Side-chain variation in a nanobody against the RelE toxin

The target is RelE, the toxin of a RelE/RelB toxin-antitoxin system from Bacillota: MLSRTFIEVPLFTKRWKEIGLTDEELTALQLLLLKDPQSGPVMEGTGGIRKVRFPLENKGKSGSVRVCYTDFEEYEVIYLITAFTKDEQDNLTQNEKQMLKKLVKSLKDEAAKNRRDKS

The starting binder is a nanobody of 126 residues: QVQLVESGGGLVQAGGSLRLSCAASGLVSTISGVAWFRRAPGKEREFVAAIRWRSELTYYADSVKGRFTISRDHAKNTVSLQMNSLRPEDTAVYYCAAVRVQKLPVPGVYIVYLYWGQGTRVTVSA

Structure prediction before any mutation:
């Protein structure tokens, strides 16, 4: 049995709604990530943020959403950081990567502080 | 708390069919969905098909669309994968997985559980 706590960063929650996605798509994303949390490649310069392509289950023109996340395996926590479509953005800028590197450190410190089983 | 047992694997010639079963026991009322994955020798697990538990909406990998059918048998708490028009590249160990999603009272926080069966081997000979 594998498990993770999924925690949405407020930006992710906002972006998910702006793209028009619901809890049904969120469950599909959670399964995609949980089957192999480290399958998404780490984006260079972010300190550990991974990106995965989440395909939309729409007929015709398939869209996809890029989802940025972290997997802190030792704490069994995945943070969902942001989401964007290819039309909005194809990749992160260098400035965004530097800002995200600081966020990743903060999220890791928070996960360590909130660890349920310290013993 | 959820136990899964796969069955129905075996050796079959290309073009043939097999039907896999995944029997769920334990806290089955907590399951959100069931998926099939497969692992060919030397490769990573890949998604094959999924079914949502209540709505029974189905999802398929592109490589199996039109050939494989996932379904649920309510009476037996089983999920089946009917595999038709089998090809040698379908050779793999097939695993079923159950997904349980627990939404916590804090907005945006979920605990997601993934339970794996032990797998059933499918070999498709030329």
């Amino acid at each position: 049995m594998l498990s993770r706590t999924f925690i949405e960063v407020p930006l992710f929650t906002k972006r998910w709604k702006e793209i028009g996605l619901t809890d049904e798509e969120l469950t599909a994303l959670q399964l995609l990530l949980l089957k192999d949390p480290q399958s998404g490649p780490v984006m260079e310069g972010t300190g550990g943020i991974r990106k995965v392509r989440f395909p939309l289950e729409n007929k015709g023109k398939s869209g996809s959403v890029r989802v940025c996340y972290t997997d802190f395996e030792e704490y069994e926590v995945i943070y969902l950081i942001t989401a964007f479509t290819k039309d909005e953005q194809d990749n992160l800028t260098q400035n965004e990567k530097q800002m995200l590197k600081k966020l990743v450190k903060s999220l890791k410190d928070e996960a360590a502080k909130n660890r349920r089983d310290k013993s | 708390q959820v136990q899964l047992v796969e069955s129905g694997g075996g050796l079959v010639q290309a073009g043939g069919s097999l039907r896999l079963s995944c029997a769920a026991s334990g806290l089955v009322s907590t399951i959100s969905g069931v998926a099939w994955f497969r692992r060919a020798p030397g490769k990573e697990r890949e998604f094959v098909a999924a079914i949502r538990w209540r709505s029974e909406l189905t999802y398929y990998a592109d490589s199996v669309k039109g050939r494989f059918t996932i379904s649920r048998d309510h009476a037996k708490n089983t999920v089946s994968l009917q595999m038709n028009s089998l090809r040698p590249e379908d050779t793999a160990v097939y695993y079923c997985a159950a997904v349980r999603v627990q939404k916590l009272p804090v907005p945006g926080v979920y605990i997601v559980y993934l339970y794996w069966g032990q797998g059933t081997r499918v070999t498709v000979s030329a």

The site combines an N-terminal strand of the target (L2 to E8), a helical face (D23 to K35) and loop residues including M1 and E57. Binder CDR3 pairs with the strand: G108, Y110, V112 and L114 make backbone hydrogen bonds to target E8, F6, R4 and L2, respectively. CDR2 lies near target E24 and E57. Numbering is sequential along each chain and follows no antibody scheme. All structures and outcomes here are computed estimates, not measurements.

Trial 1 makes R52K in CDR2 of the starting design, and the mutation is predicted to be tolerated. Arginine rests against target E24 and hydrogen-bonds to its backbone, whereas lysine only grazes it, which suggests that this bond contributes little. The start remains the running best.

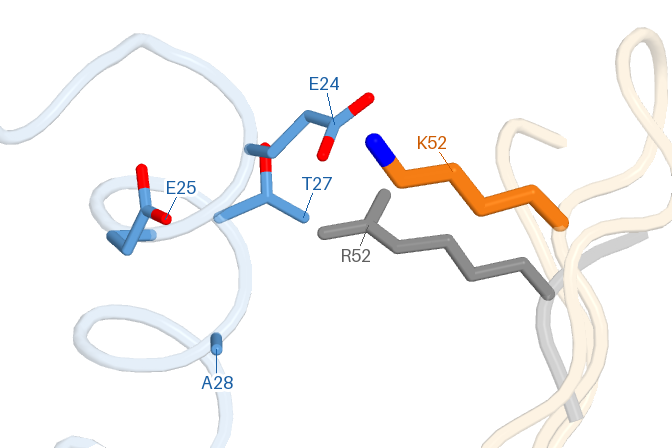
R52K near target E24, E25, T27 and A28, with the old side chain gray, the new one orange and target residues blue. These views use one predicted model apiece and draw its polar contacts as dashes; the description keeps to bonds found in a majority of the models.

In trial 2, V112Y+L114I in CDR3 makes predicted affinity fall sharply. In the running best, V112 fits against target F6, Q30 and L34, and L114 against target L31, L34 and K35. The variant cannot be placed reliably. Tyrosine may be too bulky, or the branching of isoleucine may suit this surface poorly.

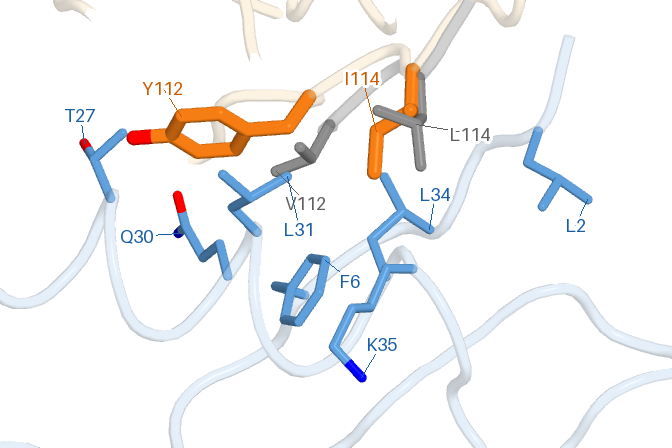
V112Y+L114I laid onto the earlier pose, with target L2, F6, Q30, L31, L34 and K35.

Trial 3, V101A+G108I in CDR3, gives a much poorer predicted binder. V101 only brushes target T27 and Q30, while G108 pairs with the backbone of target E8. No dependable binding mode emerges. A branched side chain in place of glycine could distort the strand pairing, although V101A may share the responsibility.

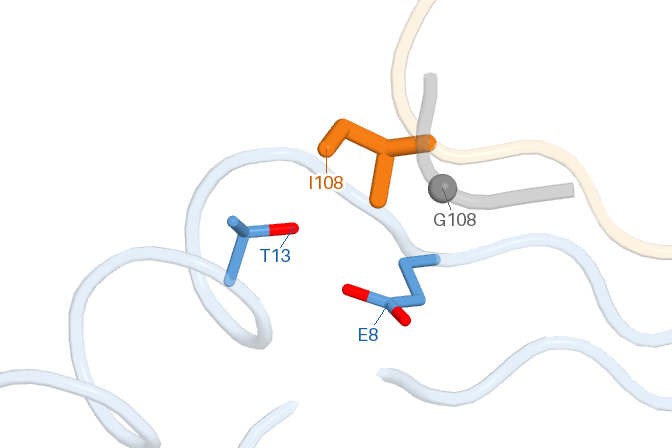
G108I beside target E8 and T13.

With I111V in CDR3, trial 4 leaves predicted affinity about level. Both side chains make only glancing contact with target R4 and T5, so the extra carbon of isoleucine appears to do little. The mutation is not kept.

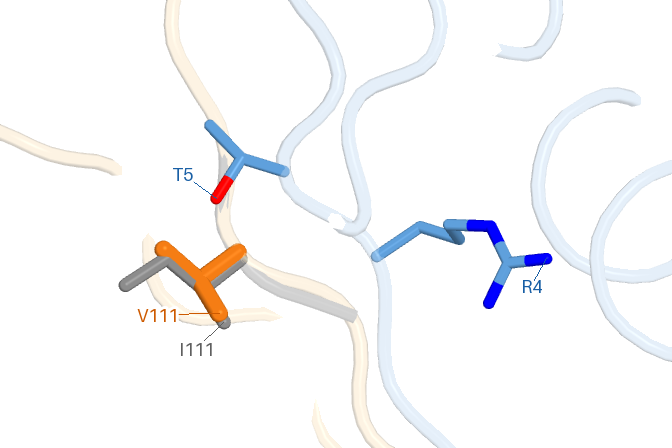
I111V beside target R4 and T5.

Trial 5 tests I111D, which is predicted to be advantageous. Aspartate hydrogen-bonds to target T5, which isoleucine scarcely reaches, although binder V99 loses its contact with target L31. Given the neutral result for valine, this position seems to gain more from a polar partner for the threonine than from hydrocarbon. I111D is carried forward in the running best.

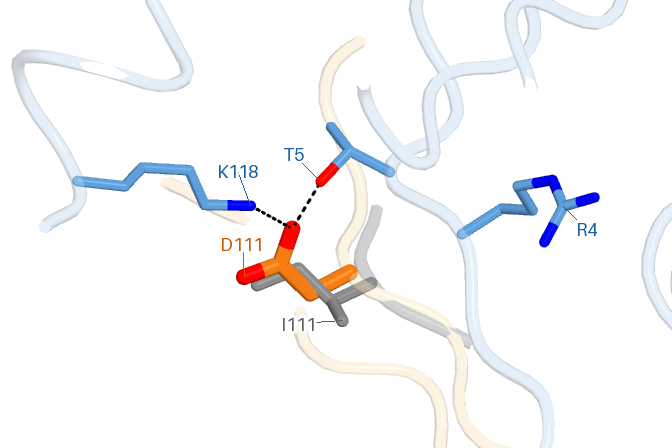
I111D with target R4, T5 and K118.

Trial 6 adds G33R+R52H, in CDR1 and CDR2, and outperforms the running best in silico. Binder G33 has no consistent contact, but R33 lies against target T27 and A28, hydrogen-bonds to T27 and the E24 backbone, and forms a salt bridge with target E57. At binder position 52, the arginine that now leans on target T27 gives way to a histidine against E24, and binder V99 regains target L31. A long cationic side chain plausibly suits this polar, acidic patch, though neither mutation is tested alone. Both join I111D in the running best.

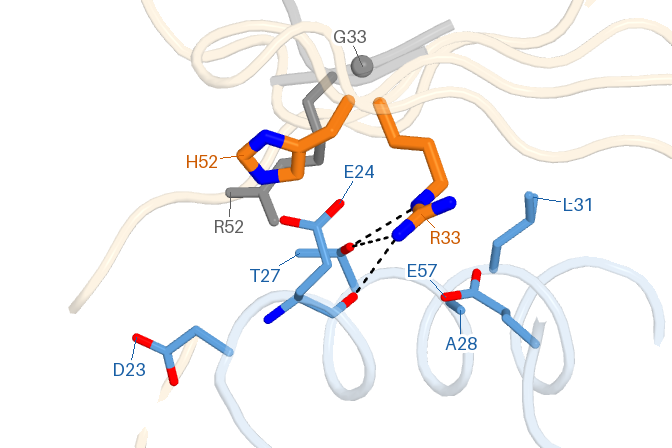
G33R+R52H with target E24, T27, A28, L31 and E57.

Y115E in CDR3, trial 7, is predicted to be severely damaging. Glutamate still touches target M1, as tyrosine does, while binder R33 loses its hydrogen bond to target T27. An aromatic ring is probably a better neighbour for methionine than a carboxylate is, but the contacts only partly explain so large an effect.

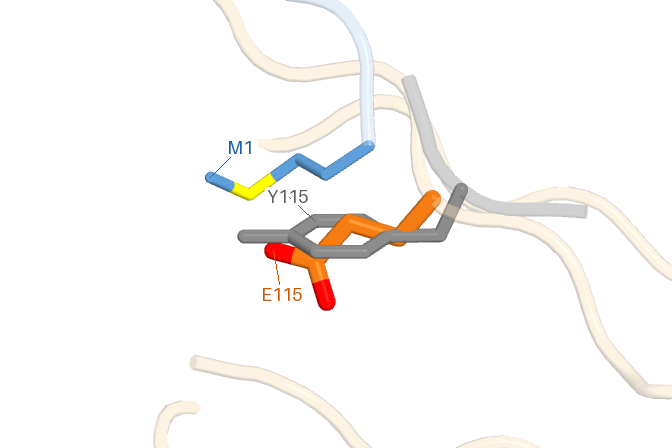
Y115E beside target M1.

Trial 8 introduces H52S+L57S in CDR2, and predicted affinity falls steeply. Both original side chains press against target E24. S57 hydrogen-bonds to it instead, and S52 hardly reaches it. The binder shifts, its R33 loses the bond to target T27, and its F37 and L114 leave target L31. The new hydrogen bond apparently cannot repay the lost packing.

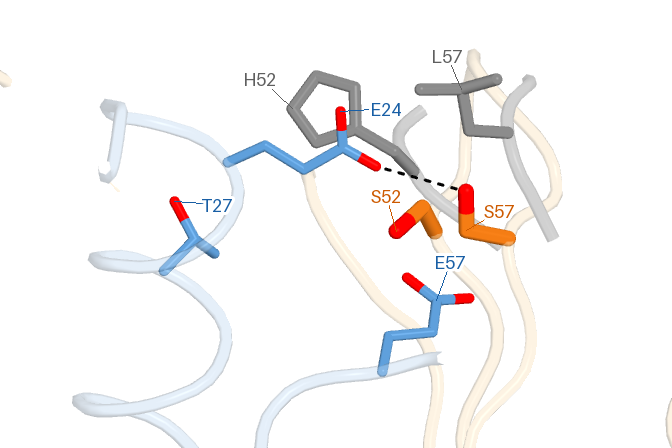
H52S+L57S with target E24, T27 and E57.

In trial 9, S55Y in CDR2 underperforms badly in silico. Serine sits at the fringe of target E24, and tyrosine finds no lasting partner. The pose changes, at the cost of binder R33 packing against target T27 and binder L114 against target L31. The ring may be too large for the original arrangement.

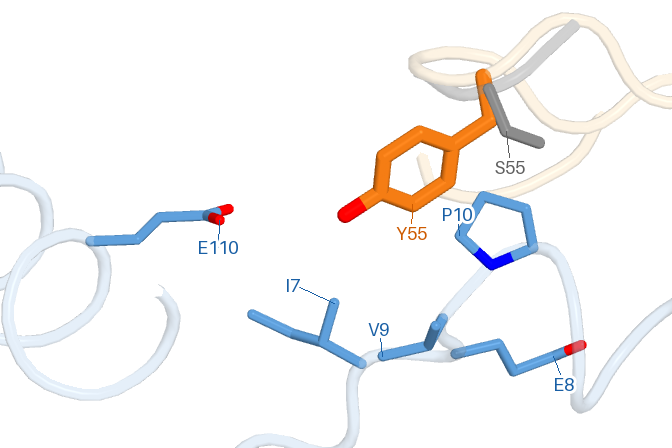
S55Y, with the old binder laid onto the new pose and target I7, E8, V9, P10 and E110 drawn.

Trial 10, R33K+L114W, yields a far poorer predicted binder. Its position on the target is uncertain, so no new contacts can be assigned. Lysine keeps the charge of binder R33 but lacks the guanidinium group that can serve several partners at once, and tryptophan may overfill the space beside target L31, L34 and K35. Either could account for the result.

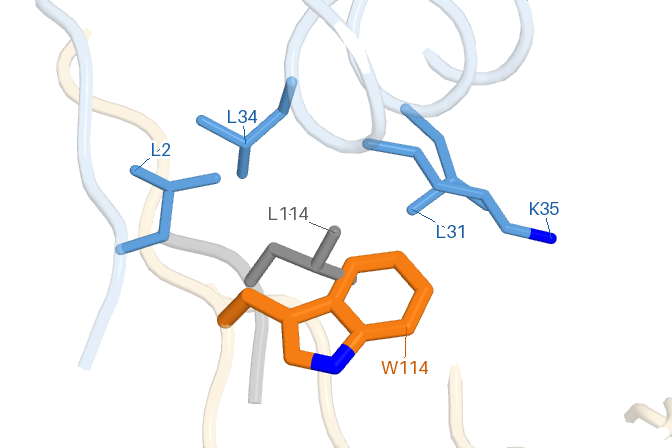
L114W with target L2, L31, L34 and K35.

Y110T+D111Q in CDR3, trial 11, brings a large fall in predicted affinity. Threonine retains the backbone bond to target F6 but loses the tyrosine's packing against target E8 and L26. Glutamine keeps the bond to target T5, packs against it and adds a bond to the R4 backbone, but gives up the salt bridge that D111 makes with target R116 in the running best. Binder R33 also loses its bond to target T27, and binder L57 leaves target E24. The lost ring, the lost charge or both seem to outweigh the additions.

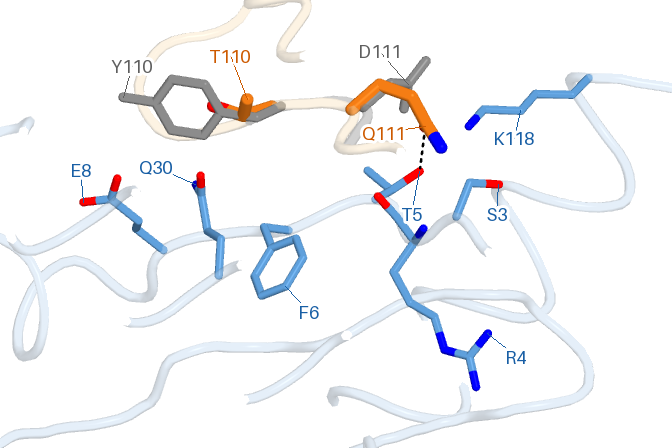
Y110T+D111Q with target R4, T5, F6 and E8.

Trial 12 combines Y59I+L114E, a pair predicted to be highly damaging. Y59 in CDR2 normally rests on target E57, and L114 on the target helix, but the variant has no trustworthy pose. A carboxylate beside target L31 and L34 is a likely penalty, and removing the Y59 ring may add to it.

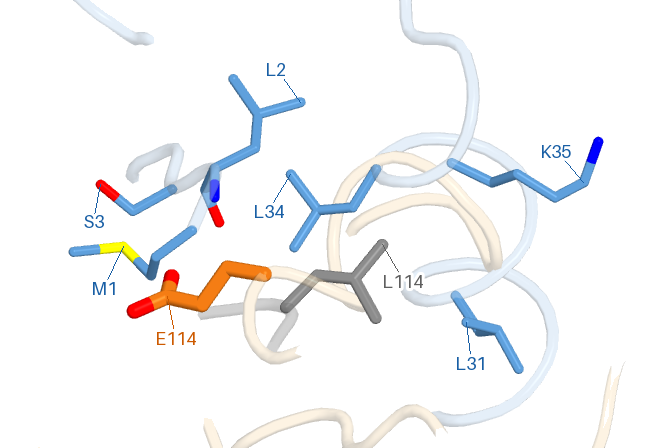
L114E laid onto the earlier pose, with target L2, L31, L34 and K35.

In trial 13, S55A+Y59K in CDR2 underperforms in silico, though less severely. Alanine loses the faint contact of serine with target E24. Lysine merely skims target A28, F54 and E57, forming no salt bridge, and binder L114 slips off target L31. A complementary charge does not appear to replace the packing of tyrosine, although S55A may contribute.

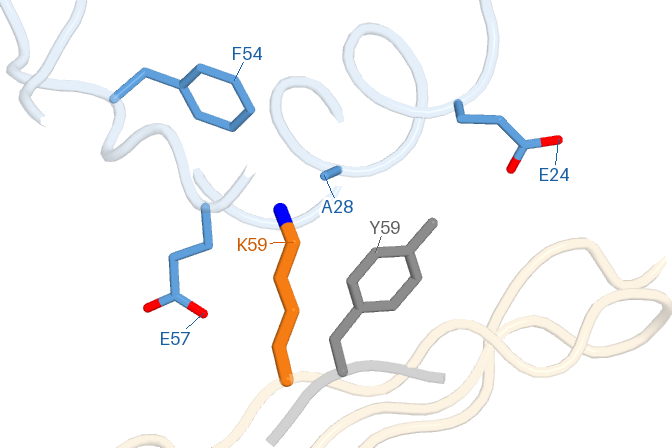
Y59K with target E24, A28, F54 and E57.

Trial 14 makes R33M+D111E, and predicted affinity falls far below that of the running best. The complex is not modelled with confidence. Methionine cannot reproduce the salt bridge and side-chain hydrogen bonds of arginine, while glutamate retains the charge at binder position 111 but may be too long for target T5 and R116. Their effects cannot be separated.

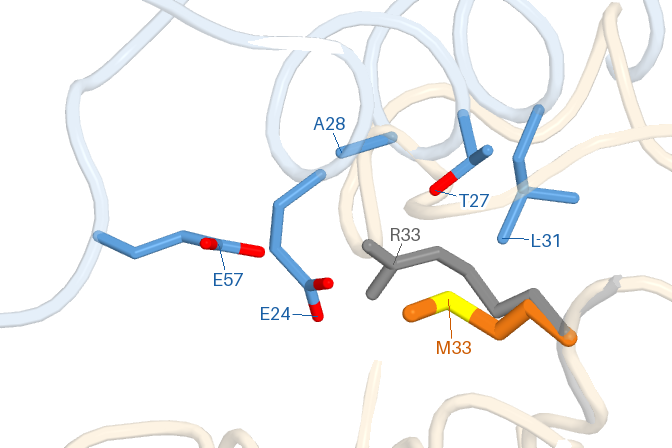
R33M laid onto the earlier pose, with target E24, T27, A28, L31 and E57.

Y59W, in trial 15, produces a much poorer predicted binder. Tyrosine lies against target E57, whereas the tryptophan variant finds no well-defined placement. Aromatic character alone thus seems insufficient, and the size of the ring or its hydroxyl may matter.

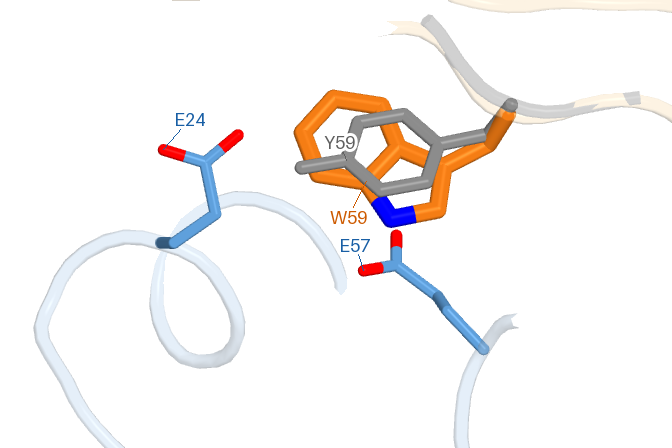
Y59W laid onto the earlier pose, with target E24 and E57.

Trial 16 tests V109L in CDR3, which is predicted to be strongly damaging. Leucine keeps the contact of valine with target I7 and reaches T5 as well. However, binder R33 loses its hydrogen bonds to target E24 and T27, and binder L114 leaves target K35. Added bulk on the strand may disturb the fit along the helix.

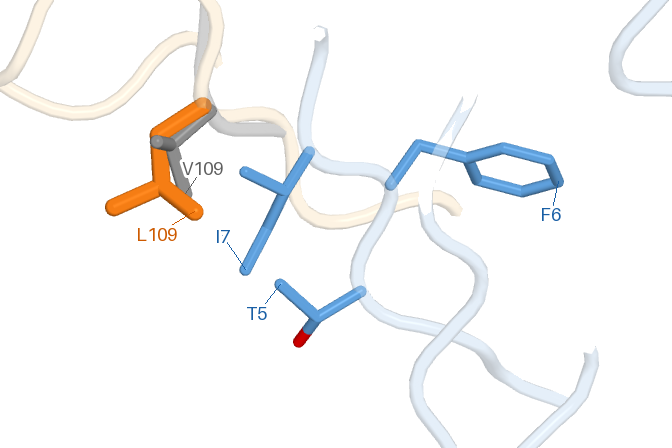
V109L beside target T5, F6 and I7.

In trial 17, H52R+Y113E underperforms by a wide margin in silico. Local contacts persist, binder position 52 with target E24 and position 113 with target M1 and S3. Binder R33, however, loses its bond to target T27, and binder L57 leaves target E24. The restored arginine might crowd or repel R33, or glutamate might cover M1 poorly, but the contacts do not settle which.

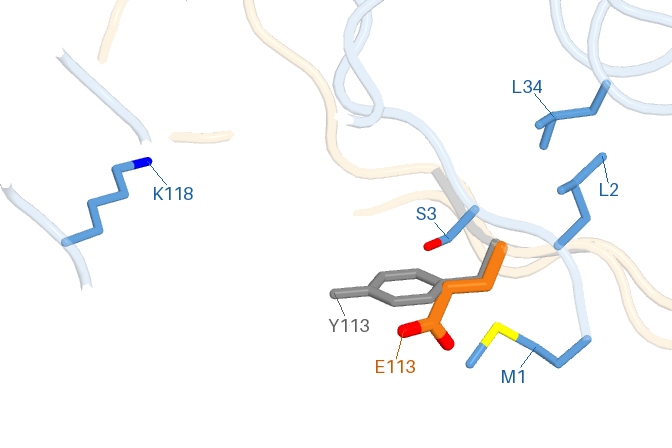
Y113E with target M1, L2, S3, L34 and K118.

The overall best design carries G33R+R52H+I111D. It is a far better predicted binder than the start, and its interface is modelled with confidence.

Its sequence is: QVQLVESGGGLVQAGGSLRLSCAASGLVSTISRVAWFRRAPGKEREFVAAIHWRSELTYYADSVKGRFTISRDHAKNTVSLQMNSLRPEDTAVYYCAAVRVQKLPVPGVYDVYLYWGQGTRVTVSA

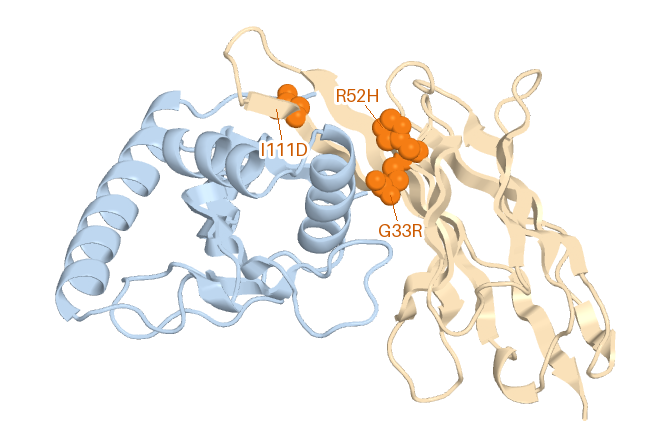
The final complex, with the target pale blue, the binder pale orange and the side chains from G33R+R52H+I111D as orange spheres.

Against this target, the predictions favor a CDR3 that pairs with the N-terminal strand through binder G108, Y110, V112 and L114. The preferred side chains are glycine at 108, compact valines at 109 and 112, tyrosine at 110 against target E8 and L26, and leucine at 114 against the helix. Tyrosines at binder positions 113 and 115 cover target M1, while aspartate at 111 supplies a short acidic partner for target T5 and R116.

At the polar patch around target E24, T27 and E57, the predictions favor binder arginine at 33 together with histidine at 52, supported by leucine at 57, tyrosine at 59 and a small serine at 55. They disfavor extra bulk at binder positions 55, 59 and 109, and glutamate at 115. On the weaker evidence of paired mutations, they also disfavor larger residues at 108, 112 and 114, acids at 113 and 114, smaller residues at 52, 57 and 110, and lysine or methionine in place of R33.